# A nanobody against DndE, mutation by mutation

The surface this nanobody covers on the DNA sulfur modification protein DndE, from Pseudomonadota, is a largely hydrophobic patch of helices beside an acidic loop.

Target sequence: MHYSKLRISADATSKLRSLRQRTGVTPNLLCRMAIMTSLEEGPLGGAAIPDEDGSEFNAYTLTGEYGALIAAFLRFVEEGQEPDPPLEDEILLDRLRGHIHRGVGTLSVRAKSPADILRLVPTSA

Starting nanobody: QLQLVESGGGLVQAGGSMRLSCAASRNIELYMMGWHRQAPGKQRELVAKIFLYITIYADSVKGRFTISRDNTKNTVYLQMNSLKVEDTAVYYCAAFDDSTSKTYWGQGTQVTVSS

Here is the predicted structure of the unmutated complex.
Amino acid sequence: MHYSKLRISADATSKLRSLRQRTGVTPNLLCRMAIMTSLEEGPLGGAAIPDEDGSEFNAYTLTGEYGALIAAFLRFVEEGQEPDPPLEDEILLDRLRGHIHRGVGTLSVRAKSPADILRLVPTSA
Amino acid sequence: QLQLVESGGGLVQAGGSMRLSCAASRNIELYMMGWHRQAPGKQRELVAKIFLYITIYADSVKGRFTISRDNTKNTVYLQMNSLKVEDTAVYYCAAFDDSTSKTYWGQGTQVTVSS
């Protein structure tokens, strides 16, 4: 999955600003947590495609060194079974924006403090 | 290259439980592992899949089936609870190799749920 920049929804942008104020966590790290939180919830299904009226992230800023891993998780969650073809990069990016939008919404409800952020770290089953 | 061998299938009464195992010939920690099933005259369908700590389930089995793995034994499990006659199928273990885009399949194990 190749991209240089990604714009997120206006709603996600507003919630990220509020989350930063409440938790002290930077928007790029919050986005990474939001992506993984949303991927753990499963595929987006028929959810509406979010707008692109919010903040812009560089690919490196958004995923850091975890770009390939995040792309692998995104494909794992969103792609169908054989014989379905792999999703095109543009579609995957739409899905990534969707996961950010959904995941920021989930974090906004769950994370009221820095301590709440720690509870969102995955544990062994 | 990668070999997958399913076991644990058989006959079970509706409402019962059964656990399937899939033994792999290599370390599976970084593979995308899954269980699929095929009932007579139907297309093979995904049941559950696991990659690292993320699991995905078909809607028809959510809350009843649990996929898990033991990386020290190179084994993937499918715990099936509250079994229904509709769960009757041949169950296949699958492994997806992201580097080659190749899928490896086991030979399958029959699960029969009687009323």

At the start, the binder's CDR2 loop lies across target F73 and F76, with one steady contact residue each from CDR1, CDR3 and the framework. All structures and binding outcomes here come from computation, not experiment. Each design is made from the best design so far and compared with it, and mutations carry forward only where stated.

## I50V and Y53L

Q: In CDR2, I50 only grazes target F76, while Y53 lies against target M36, E40, F73 and P122 and hydrogen-bonds to E40. What happens with I50V and Y53L together?

A: Predicted affinity falls sharply, and no reliable pose emerges. Losing the tyrosine's ring and hydroxyl is a plausible cause, but the two mutations cannot be separated here.

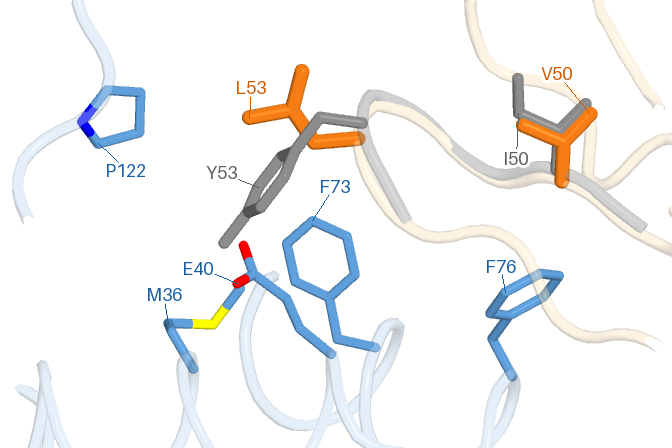
I50V and Y53L, with old side chains in gray, new ones in orange, and target M36, E40, F73, F76 and P122 in blue. The close-ups each come from a single predicted structure, whose polar contacts are dashed; the discussion ignores those that don't recur across predictions.

## T55P

Q: Binder T55, in CDR2, has no consistent contact with the target. Does T55P matter?

A: It is predicted to impair binding, and the pose becomes uncertain. Contacts do not explain this, though proline restricts the backbone and may distort the loop.

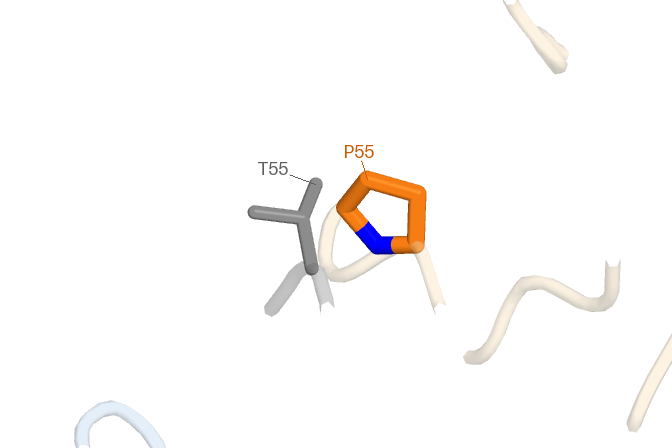
T55P, with no target residue near enough to be drawn.

## M32E

Q: M32 in CDR1 rests on target A72 and F76. How does M32E fare?

A: The design is predicted to bind much more weakly and cannot be placed with confidence. Burying a negative charge against these nonpolar residues is probably costly.

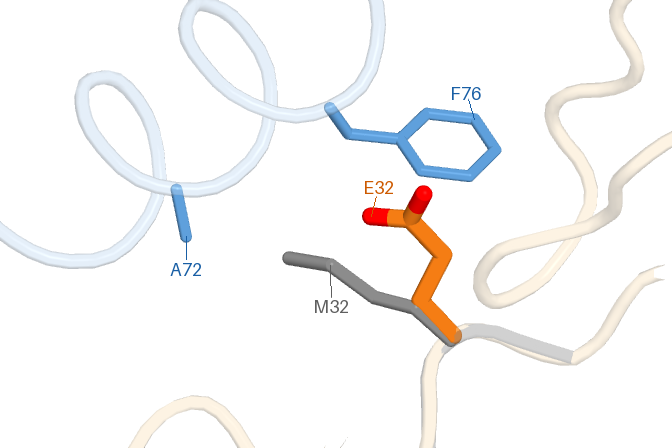
M32E laid onto the earlier design's pose, beside target A72 and F76.

## F51I and L52F

Q: In CDR2, F51 contacts target A72, F73 and F76, and L52 touches F73. What if F51I and L52F move the aromatic ring along by one position?

A: The pair is predicted to be very damaging, leaving no dependable pose. The ring may be needed where it was, although either mutation could be responsible.

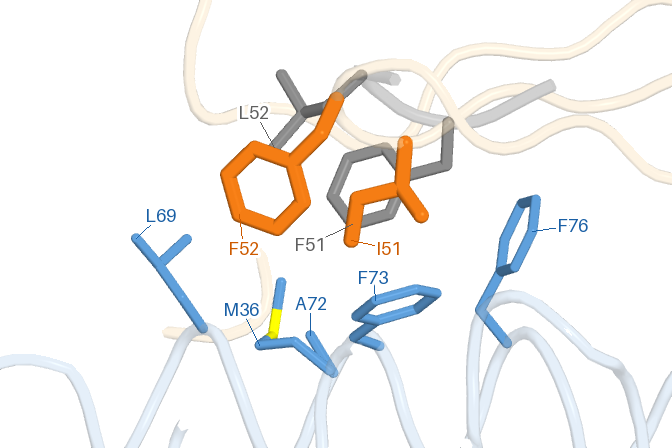
F51I and L52F with target M36, L69, A72, F73 and F76.

## T103V

Q: T103 in CDR3 hydrogen-bonds to target E82. What follows when T103V replaces its hydroxyl with a methyl group?

A: The mutation is predicted to be tolerated, with no clear gain, so T103 stays. Valine still touches E82, suggesting that the hydrogen bond adds little.

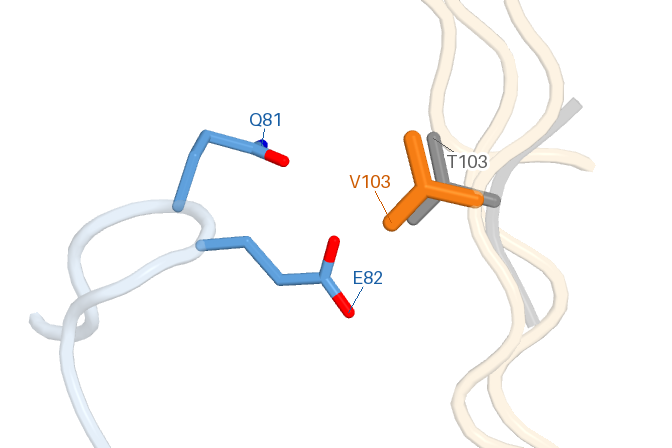
T103V beside target Q81 and E82.

## I54R

Q: I54 in CDR2 sits among target L39, E40, F73 and F76. What does the long, charged side chain of I54R do?

A: Predicted affinity is about the same, and I54 stays. Arginine keeps F73 and F76 as the pose shifts. Binder L52 and Y53 lose hydrophobic contacts, while binder M32 gains target R75 and binder K49 gains target G80, so the changes may cancel.

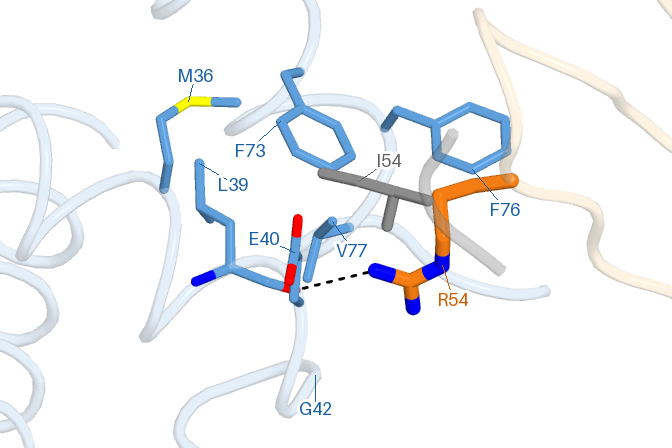
I54R among target residues including L39, E40, F73 and F76.

## F51V

Q: Binder F51 lies against target A72, F73 and F76. What is the effect of F51V alone?

A: Predicted affinity is far lower, with no trustworthy pose. Valine probably cannot replace the broad surface that a ring offers the two target phenylalanines.

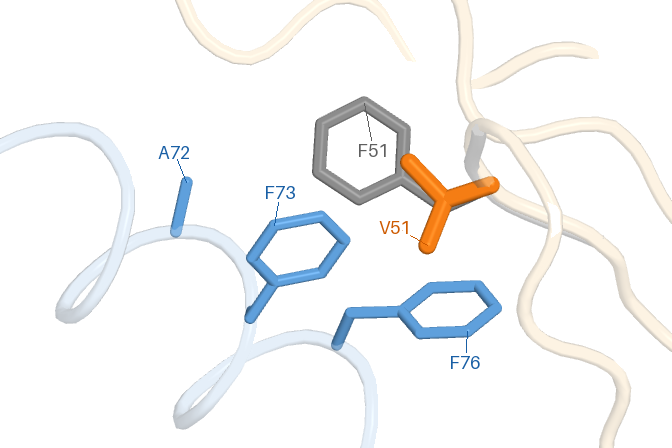
F51V laid onto the earlier design's pose, with target A72, F73 and F76.

## M32Y

Q: Binder M32 meets target A72 and F76 with a flexible side chain. What comes of M32Y?

A: Predicted affinity rises sharply, and M32Y is carried forward. Tyrosine keeps the F76 contact and hydrogen-bonds to the backbone of A72. Unlike glutamate, it offers a polar tip on an uncharged ring, which likely suits this spot. Binder D98 also comes near the like-charged target E79, apparently at a bearable cost.

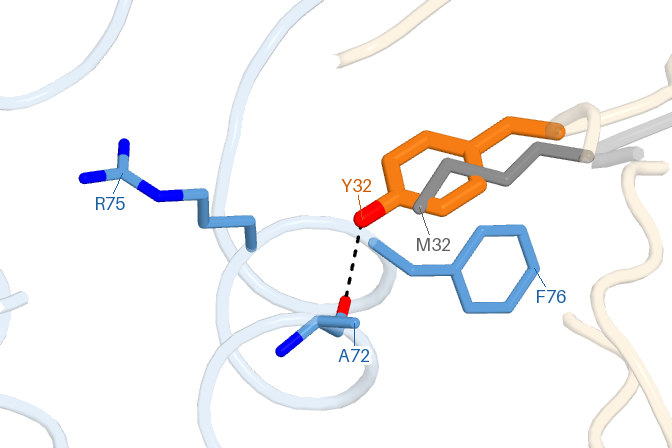
M32Y with target A72, R75 and F76.

## S101Y

Q: S101 in CDR3 just brushes P86 in the target's acidic loop. How does the much larger side chain of S101Y fare?

A: It is predicted to improve binding and joins M32Y in the best design so far. The tyrosine lies along target Q81, E82, D84, P85 and P86 and hydrogen-bonds to the backbone of G80, D84 and P85. Binder F96 also gains contact with target Q81. The added reach seems to give CDR3 its own anchor.

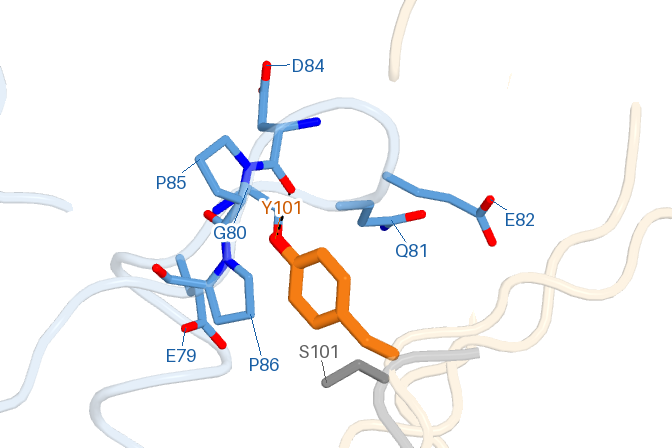
S101Y beside the target loop from E79 to P86.

## Y53F and Y101L

Q: Binder Y53 hydrogen-bonds to target E40, and binder Y101 to the acidic loop's backbone. What happens when Y53F and Y101L make both nonpolar?

A: This design is predicted to bind far more weakly. F53 retains only target M36 and F73, and L101 only P86. Both side chains lose their hydrogen bonds, a likely cause, though each one's share is unknown.

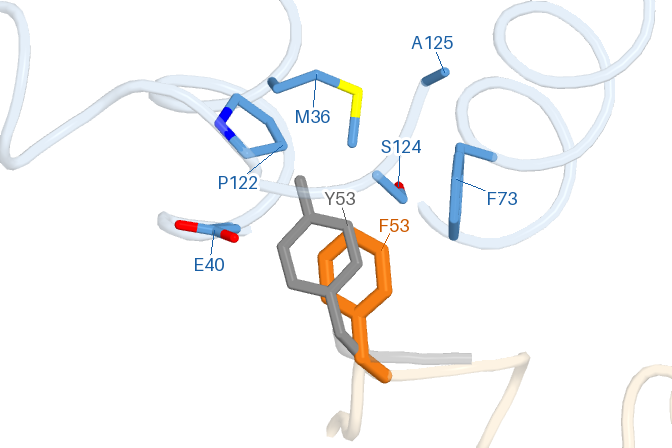
Y53F with target M36, E40, F73, P122, S124 and A125.

## F51I

Q: Binder F51 contacts target A72, F73 and F76. With Y32 and Y101 now in the binder, what does F51I do alone?

A: Predicted affinity falls steeply. Isoleucine touches the same three residues, but the pose shifts: binder Y32 loses its hydrogen bond to target A72, and binder Y53 leaves target M36 and F73. The ring at 51 appears to hold its neighbors in position.

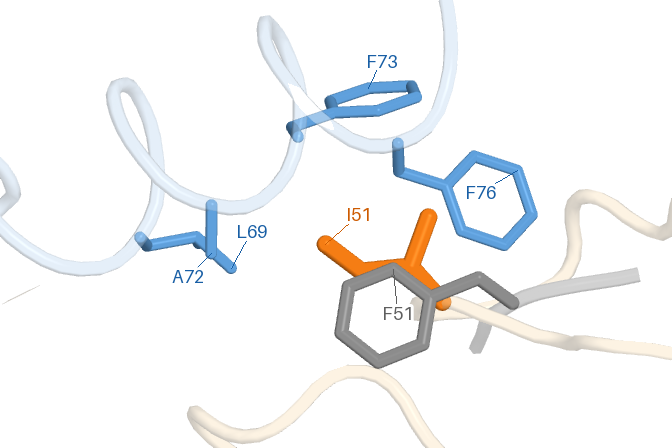
F51I with target L69, A72, F73 and F76.

## Y101F

Q: Binder Y101 lies along the acidic loop, bonded to the backbone of target G80, D84 and P85. What if Y101F removes just the hydroxyl?

A: The mutation is predicted to be highly damaging, and no convincing pose remains. This suggests that a ring here depends on its hydrogen bonds to settle against the polar loop.

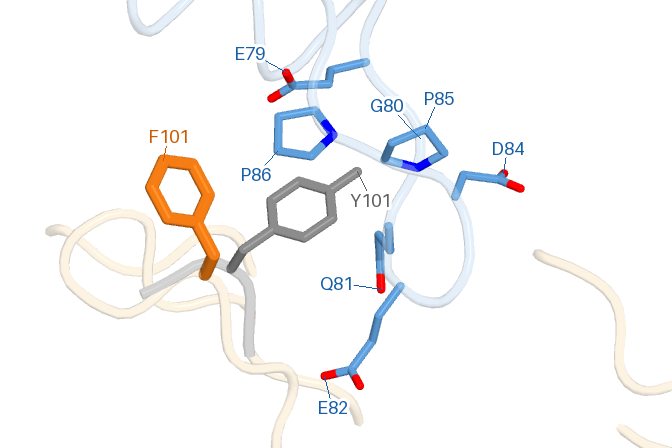
Y101F laid onto the earlier design's pose, beside the target loop from E79 to P86.

## Y53V

Q: Binder Y53 spans target M36, E40, F73 and P122. How does Y53V compare?

A: Predicted affinity is lower. Valine reaches only F73, and binder I54 and I56 lose some contacts too. It is probably too short for this site, and it cannot hydrogen-bond to E40.

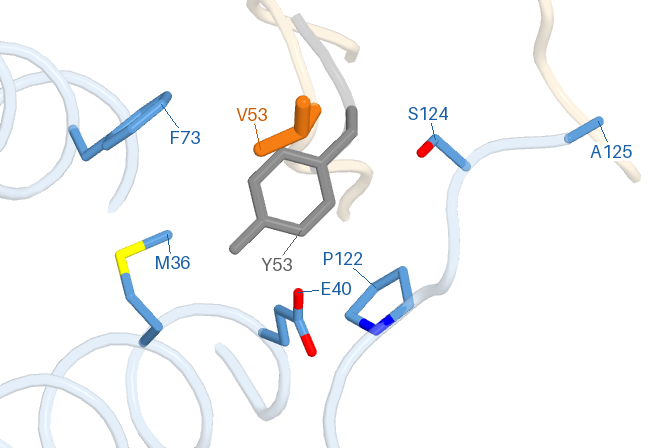
Y53V with target residues including M36, E40, F73 and P122.

## Y101R

Q: Binder Y101 meets the target's acidic loop through both ring and hydroxyl. What does Y101R bring?

A: Predicted affinity is essentially unchanged, and Y101 stays. Arginine forms a salt bridge with target E79, hydrogen-bonds to the backbone of D84 and touches P86. Length combined with a hydrogen-bond donor may be what matters, since serine, leucine and phenylalanine each lack at least one.

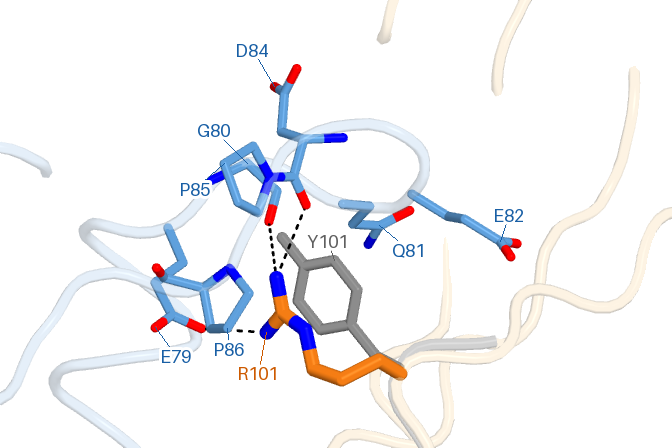
Y101R with target residues including E79, D84 and P86.

## I50Y

Q: Binder I50 makes only glancing contact with target F76. What happens when I50Y enlarges it?

A: The mutation is predicted to impair binding severely. Tyrosine also hardly meets F76, so contacts do not explain the loss. Its bulk might disturb how CDR2 sits on the nanobody's core.

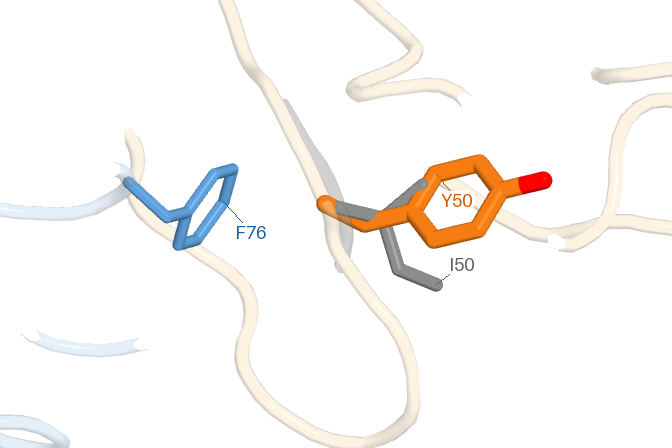
I50Y near target F76.

## Y32F and I50Y

Q: Binder Y32 rests on target F76 and bonds to the backbone of A72, while binder I50 skims F76. What do Y32F and I50Y do together?

A: The design is predicted to bind more weakly. F32 keeps F76 without the hydrogen bond, and Y50 remains marginal. The loss is milder than with I50Y alone, for no evident reason, so it does not show that the Y32 hydroxyl is essential.

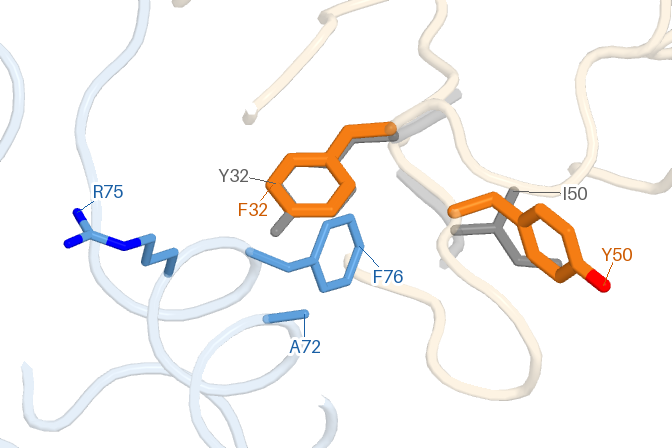
Y32F and I50Y with target A72, R75 and F76.

## Y53W

Q: Binder Y53 touches target M36, F73 and P122 and hydrogen-bonds to E40. How does the larger ring of Y53W fare?

A: Predicted affinity falls. Tryptophan keeps M36 and F73 but loses E40 and P122, and binder I54 loses target L39. As with valine, the likely problem is that tyrosine's shape and hydroxyl are not reproduced.

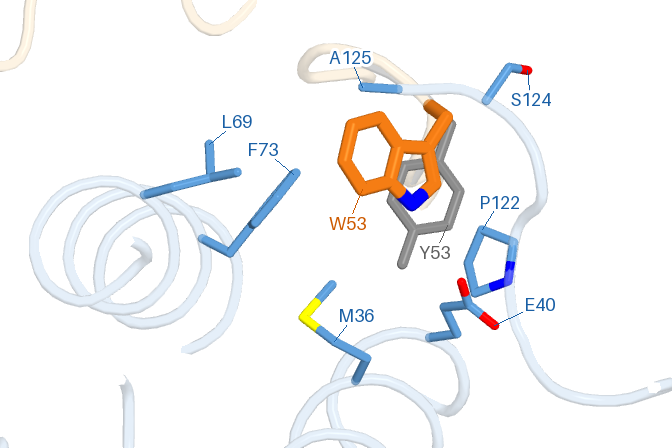
Y53W with target residues including M36, E40, L69, F73 and P122.

## I56L and F96H

Q: I56 in CDR2 touches target P43, F76 and V77, and F96 in CDR3 touches target Q81. What results from I56L with F96H?

A: The pair is predicted to be advantageous, and both are kept. L56 contacts F76 and V77, and H96 stays on Q81, so no new contact explains the gain. Leucine may fit more comfortably, or histidine may suit the polar loop, but neither can be credited alone.

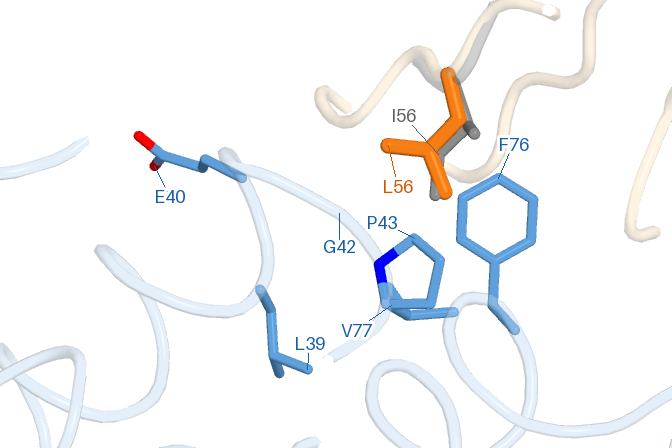
I56L with target residues including P43, F76 and V77.

## The resulting design

The best design overall carries M32Y, I56L, F96H and S101Y. Its modelled interface is confident, and it is predicted to bind far more tightly than the starting nanobody.

Final sequence: QLQLVESGGGLVQAGGSMRLSCAASRNIELYYMGWHRQAPGKQRELVAKIFLYITLYADSVKGRFTISRDNTKNTVYLQMNSLKVEDTAVYYCAAHDDSTYKTYWGQGTQVTVSS

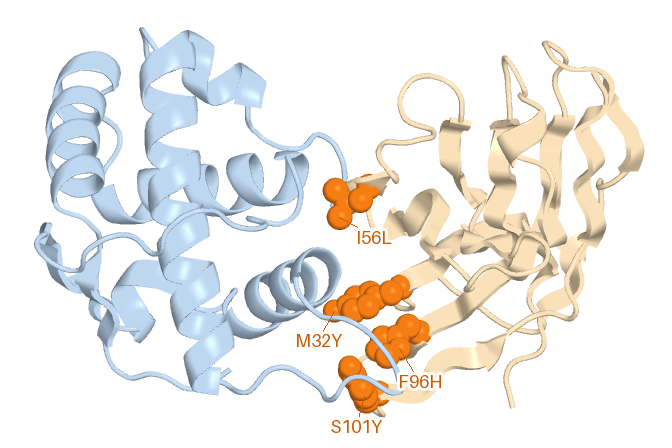
The whole final complex, with the target in pale blue, the binder in pale orange and the side chains that differ from the start as orange spheres.

## What DndE wants from a binder

The predictions favor aromatic side chains around target F73 and F76. On the binder, that means phenylalanine at 51, tyrosine at 32 beside target A72, and tyrosine at 53 reaching target E40 and P122. At the acidic loop, they favor a long hydrogen-bond donor at binder position 101, with tyrosine and arginine about equal. Binder L56 and H96 are favored as a pair, while arginine at 54 and valine at 103 are tolerated.

The predictions argue against smaller branched residues at binder positions 51 and 53, tryptophan at 53, glutamate at 32 and a purely nonpolar side chain at 101. They also disfavor tyrosine at 50 and proline at 55, positions that scarcely meet the target but may shape the loop that does.